# Side-chain swaps in an antibody Fv against a Bacillota HTH cro/C1-type domain

The binder, an antibody Fv, covers a surface of an HTH cro/C1-type domain-containing protein from Bacillota. That surface comprises a short helix with its flanking loops, one face of a second helix, and a stretch near the C-terminus.

Target: MISGKIKTLLKIRKCKAIAYSNALGLNKETALYTKYNRQSFKVQDLIILARLTNTKLAFIDEDNNPIVVFDTEDLEISPGE

Starting design: VH: DVQLQQSGAELVRPGASVKLSCKASGYRYYNYNIHWVKQTPVHGLEWIGAINMNDGDTAYSQKFKGKATKTADKSSSTAYMELRSLTSEDSAVYYCTISRAGFMPFGYWGQGTLVTVSS VL: DIVMTQSPKSMSMSVGERVTLSCKASENIYNFLSWYQQKPEQSPKLLIYGASNRHTGVPDRFTGSGSATDFTLTLSSVQAEDLADYYCGQTLTVKRTFGAGTKLELK

Predicted complex (target, then binder):
Amino acid sequence: MISGKIKTLLKIRKCKAIAYSNALGLNKETALYTKYNRQSFKVQDLIILARLTNTKLAFIDEDNNPIVVFDTEDLEISPGE
Amino acid sequence: DVQLQQSGAELVRPGASVKLSCKASGYRYYNYNIHWVKQTPVHGLEWIGAINMNDGDTAYSQKFKGKATKTADKSSSTAYMELRSLTSEDSAVYYCTISRAGFMPFGYWGQGTLVTVSS
Amino acid sequence: DIVMTQSPKSMSMSVGERVTLSCKASENIYNFLSWYQQKPEQSPKLLIYGASNRHTGVPDRFTGSGSATDFTLTLSSVQAEDLADYYCGQTLTVKRTFGAGTKLELK
Repeated sequence: MISGKIKTLLKIRKCKAIAYSNALGLNKETALYTKYNRQSFKVQDLIILARLTNTKLAFIDEDNNPIVVFDTEDLEISPGE
Repeated sequence: DVQLQQSGAELVRPGASVKLSCKASGYRYYNYNIHWVKQTPVHGLEWIGAINMNDGDTAYSQKFKGKATKTADKSSSTAYMELRSLTSEDSAVYYCTISRAGFMPFGYWGQGTLVTVSS
Repeated sequence: DIVMTQSPKSMSMSVGERVTLSCKASENIYNFLSWYQQKPEQSPKLLIYGASNRHTGVPDRFTGSGSATDFTLTLSSVQAEDLADYYCGQTLTVKRTFGAGTKLELK
């Protein structure tokens, strides 16, 4: 389950759910519980989780080599106005 | 290239209300909040609350519930804060600042708006 | 609420001296601590985030350290331009809290 793996990673890396809620920009903790219940996490939410937990979100090949790594710079929608 | 432009200084009478504005320009980021921070010599920096510029949800410091109301105009990237029933305790500089999803510290600050409540 | 306690409240220094500022949290905030500098008549500016990471453009004479509840900001060699108020703030929770500040003055 996606939500279960997210909670497991937070527990392993000793990160509180409230820190993840804050990092997601959620002003109400109930919004995070709704995401857990609906399994409605976006890729951007996982990029944020990786940064929060000091881990990497990546696609790896069959030899376990990273091919593509996502990071917080991928959260920019457009540079400046 | 990221700028927060706040509205001008306010001189107001006790009991009145004031509506402050904060316009974000050059800033386009996935899911961000505008926060409001009060500064006085006595209390230093005090967090008032935040509004999410994508979904409109708010959070308030308990101290400022009932005093401050936050709204947003998403199309103009402008946040507003109304302070009501003003007293001399509300005389302060009010800053807006940004947190973004994935970067919770306050990296960009507006220039501040001085509110003076004459008693 | 998470209470942030800064010390000292003020200090007077000569150019070139080493300065250490303290910030204590009332509960474990892990590394979710930021330091801000505010010069007279200016807005706060982010110096340090995540307890020890310098924000873009911050001179390397500024060093943040600590974790859990005890944090320090160290200035290896104070410059005249460093005259300012310094605030710590926790970023663990949506509801931010700040220390009362430390005023750094030059003799």

Every structure and every effect on binding here is computed, and none is measured. Numbering runs sequentially along each chain. Binder residues are labelled VH or VL, and unlabelled residues belong to the target. Each round starts from the working design, the best so far, and is compared with it.

## Round 1: VL Y30E

Predicted binding, given VL Y30E, rises. In CDR-L1, the tyrosine only rests against K16, whereas the glutamate keeps that contact and hydrogen-bonds to the K16 backbone. VL N28 and VL L92 also gain contacts with K16. An acidic hydrogen-bond acceptor plausibly suits this lysine-rich loop, and the swap enters the working design.

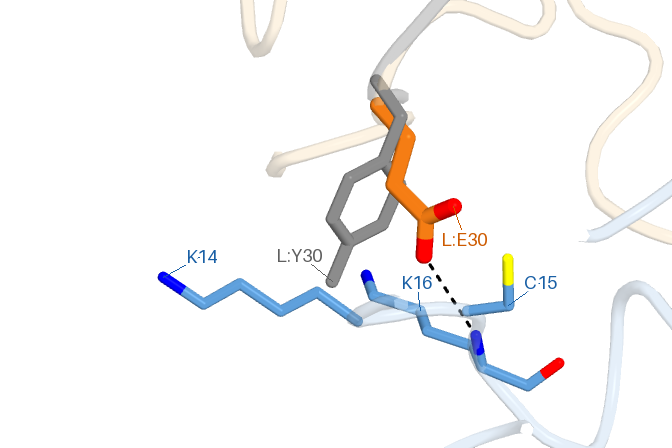
VL Y30E beside target K14, C15 and K16, with the old side chain gray, the new one orange and target residues blue. In every panel, a dashed line is a polar contact in that particular model; the description keeps to bonds found in a majority of the models.

## Round 2: VH A59T and VH G102Q

VH A59T with VH G102Q is predicted to be strongly detrimental to binding. In CDR-H2, the alanine lies against N27, which the threonine only grazes. In CDR-H3, the glutamine keeps the glycine's backbone hydrogen bond with A23 and adds packing there, but the Fv docks differently. Either larger side chain could be responsible, and neither is kept.

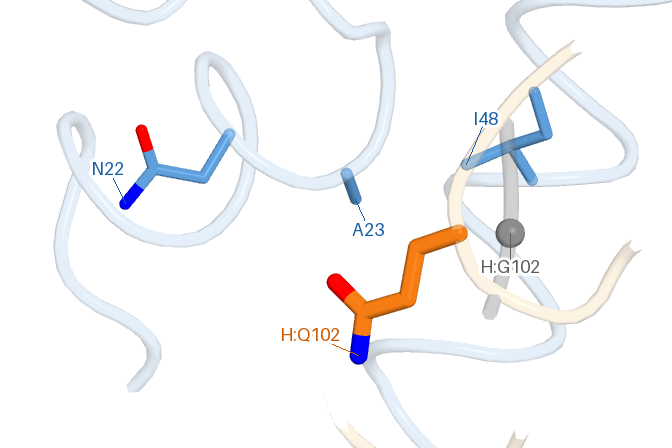
VH G102Q with target N22, A23 and I48.

## Round 3: VH Y29T and VH G102Y

Consider VH Y29T with VH G102Y: predicted affinity is lowered. VH 29, in CDR-H1, contacts E76 as either residue. The tyrosine at VH 102 leans on R51 but loses the backbone bond with A23. That loss may matter, though the swaps are not separated, and new contacts from VH Y30 to K42 and D45 do not rescue the pair.

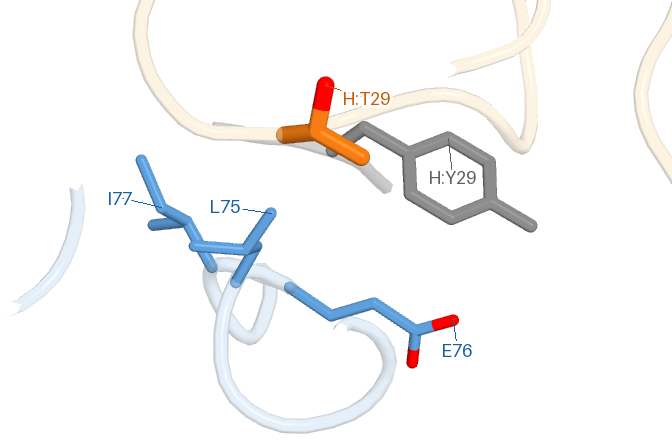
VH Y29T with target L75, E76 and I77.

## Round 4: VH Y30L

Under VH Y30L, the modelled interaction is essentially unaffected. The CDR-H1 tyrosine sits against Q44 and L75 and shares a backbone hydrogen bond with L75. Leucine contacts I77 instead, while VH R28 loses P79. One hydrophobic contact may be standing in for another, and the working design keeps its tyrosine.

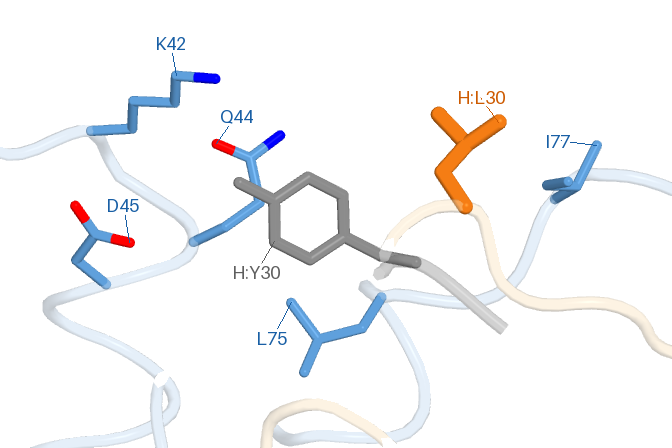
VH Y30L with target K42, Q44, D45, L75 and I77.

## Round 5: VH A101F and VH G102V

Predicted binding, given VH A101F and VH G102V, drops sharply. Beforehand, the alanine nestles against I48 and the glycine bonds to the A23 backbone. The variant has no reliable placement, so its contacts cannot be read. Crowding at the tip of CDR-H3 is a reasonable guess, and the pair is dropped.

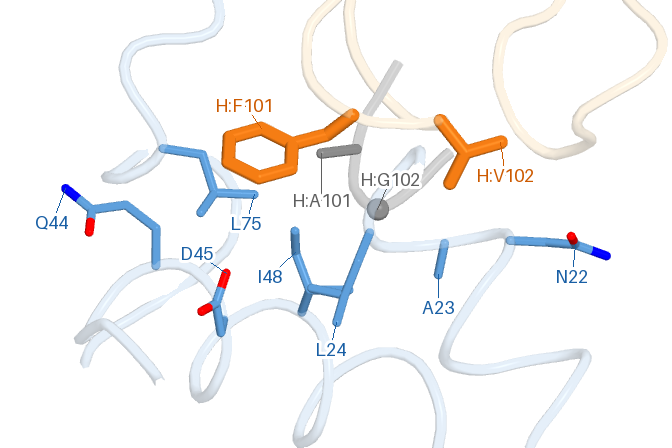
VH A101F and VH G102V with target N22, A23, L24, Q44, D45, I48 and L75.

## Round 6: VH Y30P and VH D57Y

VH Y30P with VH D57Y is likely to be very damaging to predicted binding. Again the complex is too uncertain to interpret. Proline lacks a backbone NH, which could disturb the hydrogen bond from VH 30 to L75. In CDR-H2, VH D57 bonds to N27 through its backbone and forms a salt bridge with K28, a charge pairing that tyrosine cannot make. Both are plausible costs, and neither swap stays.

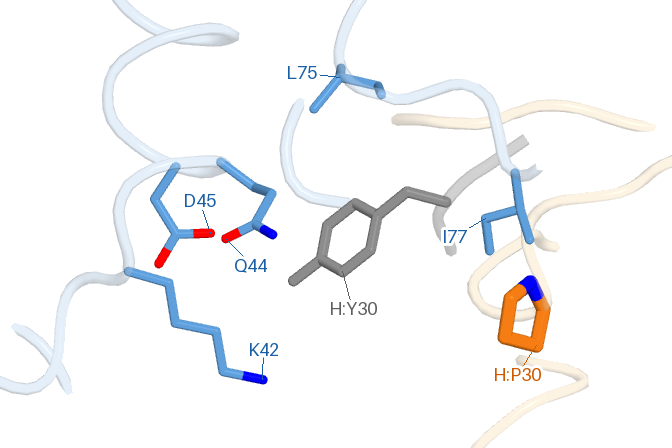
VH Y30P, overlaid on the earlier design's binding position, with target K42, Q44, D45, L75 and I77.

## Round 7: VH N33Q

With VH N33Q, computed affinity is lowered. The CDR-H1 asparagine hydrogen-bonds to both N27 and the G25 backbone. Glutamine keeps the N27 bond but merely presses against G25, so the extra methylene probably carries the amide out of position. VH Y30 gains contact with I48, which is not enough, and the asparagine stays.

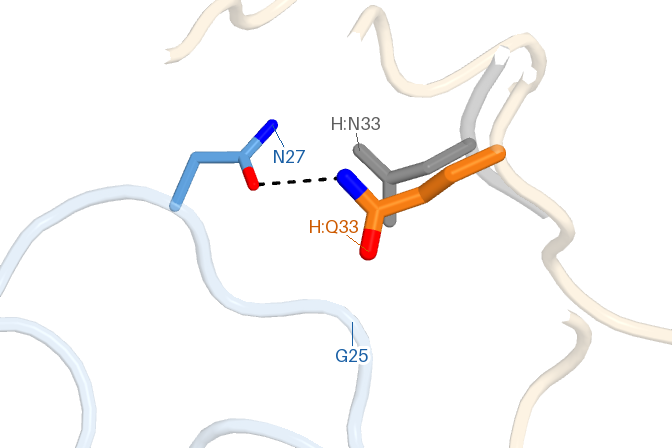
VH N33Q with target G25 and N27.

## Round 8: VH P105E and VL H55Y

Under VH P105E with VL H55Y, the predicted interaction is favoured. Neither position, in CDR-H3 and CDR-L2 respectively, has a lasting target contact before or after. CDR-H1 shifts, however: VH R28 picks up E76, VH Y29 moves from E76 to Q44, and VH Y30 trades packing on Q44 and L75 for a hydrogen bond to K42. The benefit is presumably indirect and cannot be assigned to either swap. Both join the working design.

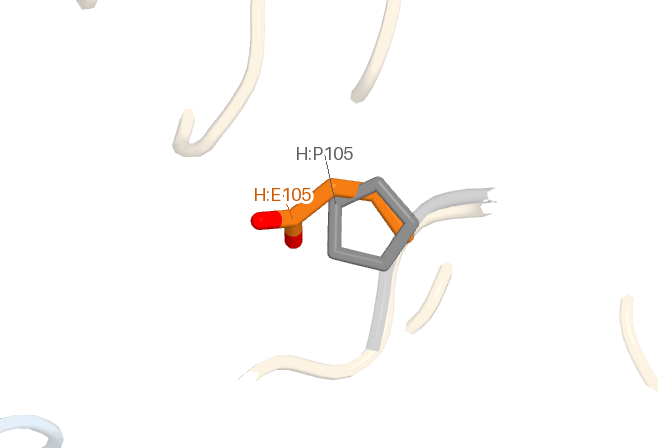
VH P105E, with no target residue near enough to draw.

## Round 9: VH S99T

Modelled binding, given VH S99T, drops. Neither serine nor threonine at this CDR-H3 position holds a target contact. VH R28 loses E76 and P79, VH Y29 returns from Q44 to E76, and VH Y30 settles against K42 and Q44. These shifts do not clearly explain the decline. The working design is unchanged.

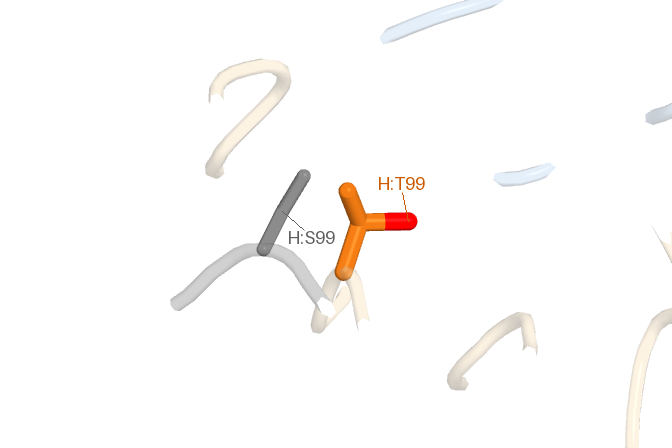
VH S99T, with no target residue near enough to draw.

## Round 10: VH R28T and VL T93I

VH R28T with VL T93I is predicted to be about neutral. The CDR-H1 arginine spans E76, I77 and P79, while threonine contacts only I77, still hydrogen-bonding to its backbone. VH A101 gains E76. In CDR-L3, isoleucine preserves the packing on I18 and the bond to N22, which comes from the binder's backbone and so needs no hydroxyl. Neither swap is adopted.

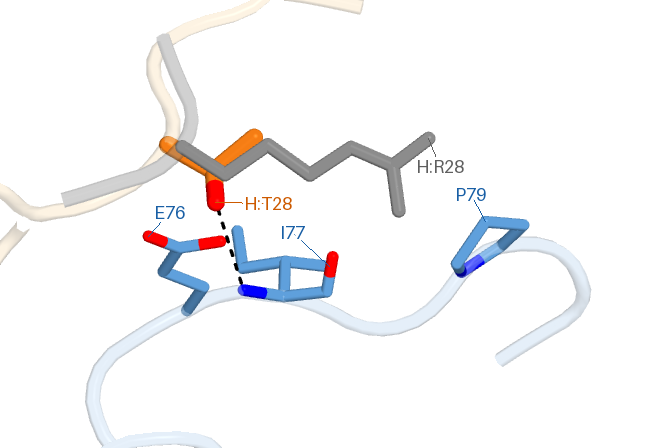
VH R28T with target E76, I77 and P79.

## Round 11: VH G102S

Consider VH G102S alone: predicted affinity falls. In the current working design, the glycine backbone hydrogen-bonds to R51. Serine bonds to the A23 backbone instead, and the CDR-H1 contacts rearrange. Even a small side chain seems unwelcome, perhaps because the loop needs glycine's flexibility or close approach. Glycine stays.

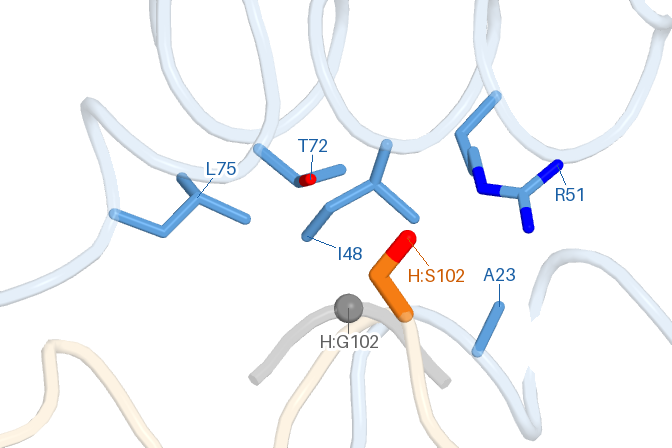
VH G102S with target A23, I48, R51, T72 and L75.

## Round 12: VH D57E and VH F103L

Under VH D57E with VH F103L, the modelled interaction is disfavoured. Glutamate retains the N27 backbone-mediated bond and the K28 salt bridge. In CDR-H3, phenylalanine lies against R51 and T72, whereas leucine only brushes R51. Losing the broad aromatic face is the likelier cost, although it is not tested alone. The pair is set aside.

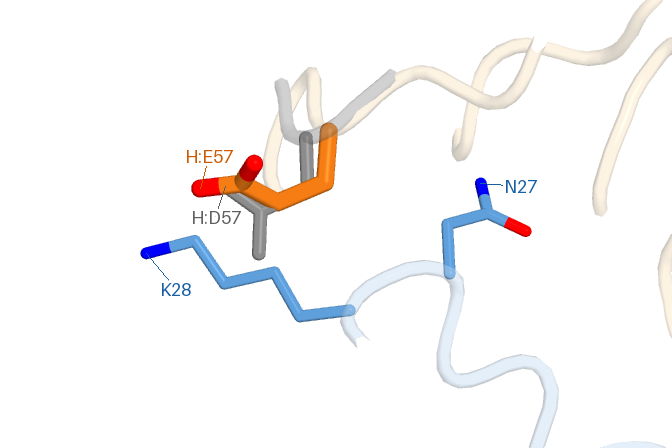
VH D57E with target N27 and K28.

## Round 13: VH G102L and VL E30K

Predicted binding, given VH G102L and VL E30K, drops steeply. Leucine replaces the backbone bond to R51 with packing against R51 and L52. The lysine gives up the glutamate's hold on K16 and only skims R13 and C15, plausibly repelled by this basic stretch. Both changes fit the earlier rounds as liabilities, but their shares are unknown. Neither is kept.

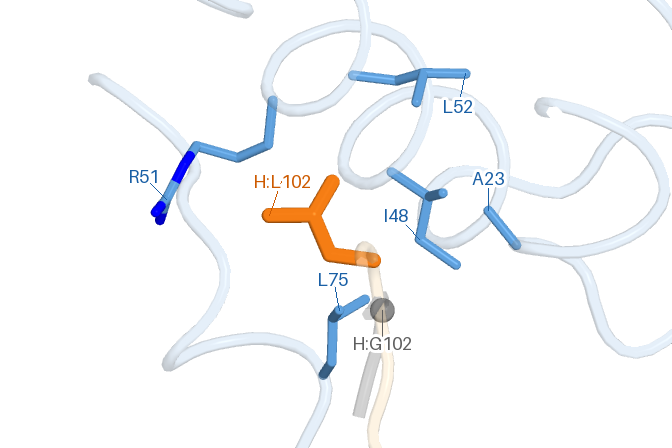
VH G102L with target A23, I48, R51, L52 and L75.

## Round 14: VH Y27V and VH S99T

VH Y27V with VH S99T is predicted to be beneficial. Neither position holds a target contact before or after. VH Y30 regains Q44 and its backbone bond with L75, VH Y29 moves to E76, and VH R28 releases E76 and P79. Since VH S99T alone fares worse on the same background, the gain appears to need VH Y27V, by itself or in combination. The smaller residue may reseat CDR-H1. Both swaps are carried forward.

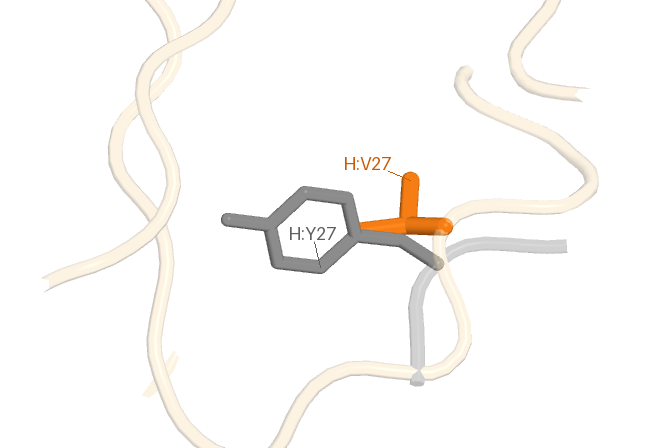
VH Y27V, with no target residue near enough to draw.

## Round 15: VH R28T and VH N33Q

Consider VH R28T with VH N33Q: computed affinity is greatly lowered. Threonine keeps the backbone bond with I77 and adds a hydrogen bond to E76. Glutamine again holds N27 but loses the bond to G25. Round 7 makes VH N33Q the main suspect, though the contacts do not explain why the loss is larger here. The pair is discarded.

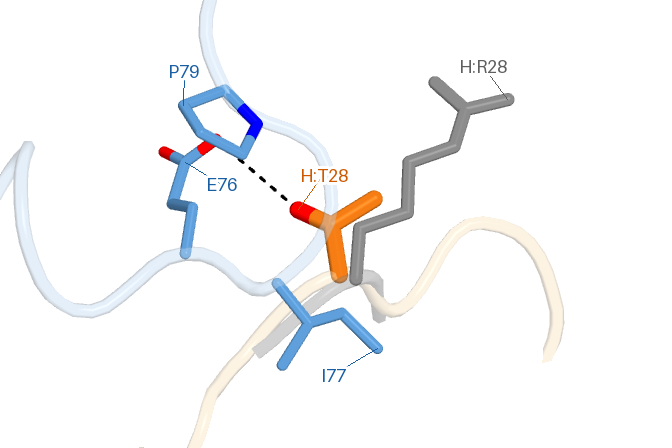
VH R28T with target E76, I77 and P79.

## The final design

The best design is the one from round 14, carrying VH Y27V, VH S99T, VH P105E, VL Y30E and VL H55Y. Its interface is confidently modelled, and it is predicted to bind far better than the start.

Final design: VH: DVQLQQSGAELVRPGASVKLSCKASGVRYYNYNIHWVKQTPVHGLEWIGAINMNDGDTAYSQKFKGKATKTADKSSSTAYMELRSLTSEDSAVYYCTITRAGFMEFGYWGQGTLVTVSS VL: DIVMTQSPKSMSMSVGERVTLSCKASENIENFLSWYQQKPEQSPKLLIYGASNRYTGVPDRFTGSGSATDFTLTLSSVQAEDLADYYCGQTLTVKRTFGAGTKLELK

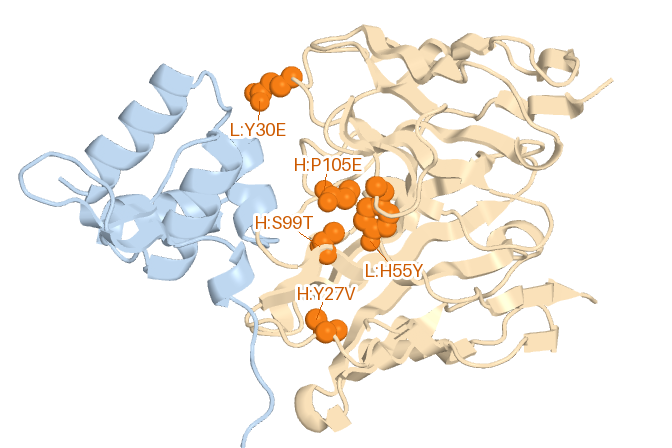
The whole final complex, with the target pale blue, the binder pale orange and side chains that differ from the start as orange spheres.

## What this target wants

The predictions favour hydrogen-bonding partners along the K16 to K28 stretch: glutamate at VL 30 for K16, asparagine at VH 33 for G25 and N27, and probably an acid at VH 57 near K28. N22 is held by VL R96 and the backbone of VL 91 to 93, while VL F32 covers A19 and L52, although of these only VL 93 is varied.

In CDR-H3, they favour glycine at VH 102 against A23 and R51 and, less certainly, an aromatic at VH 103 over R51 and T72. CDR-H1 meets L75 to I77 partly through its backbone, which may explain why VH 30 accepts tyrosine or leucine. Positions outside direct contact also matter, though their gains appear only in pairs.

The predictions argue against any tested side chain at VH 102 and against lengthening VH 33. On the weaker evidence of paired swaps, they also discourage bulk at VH 101, proline at VH 30 and positive charge at VL 30.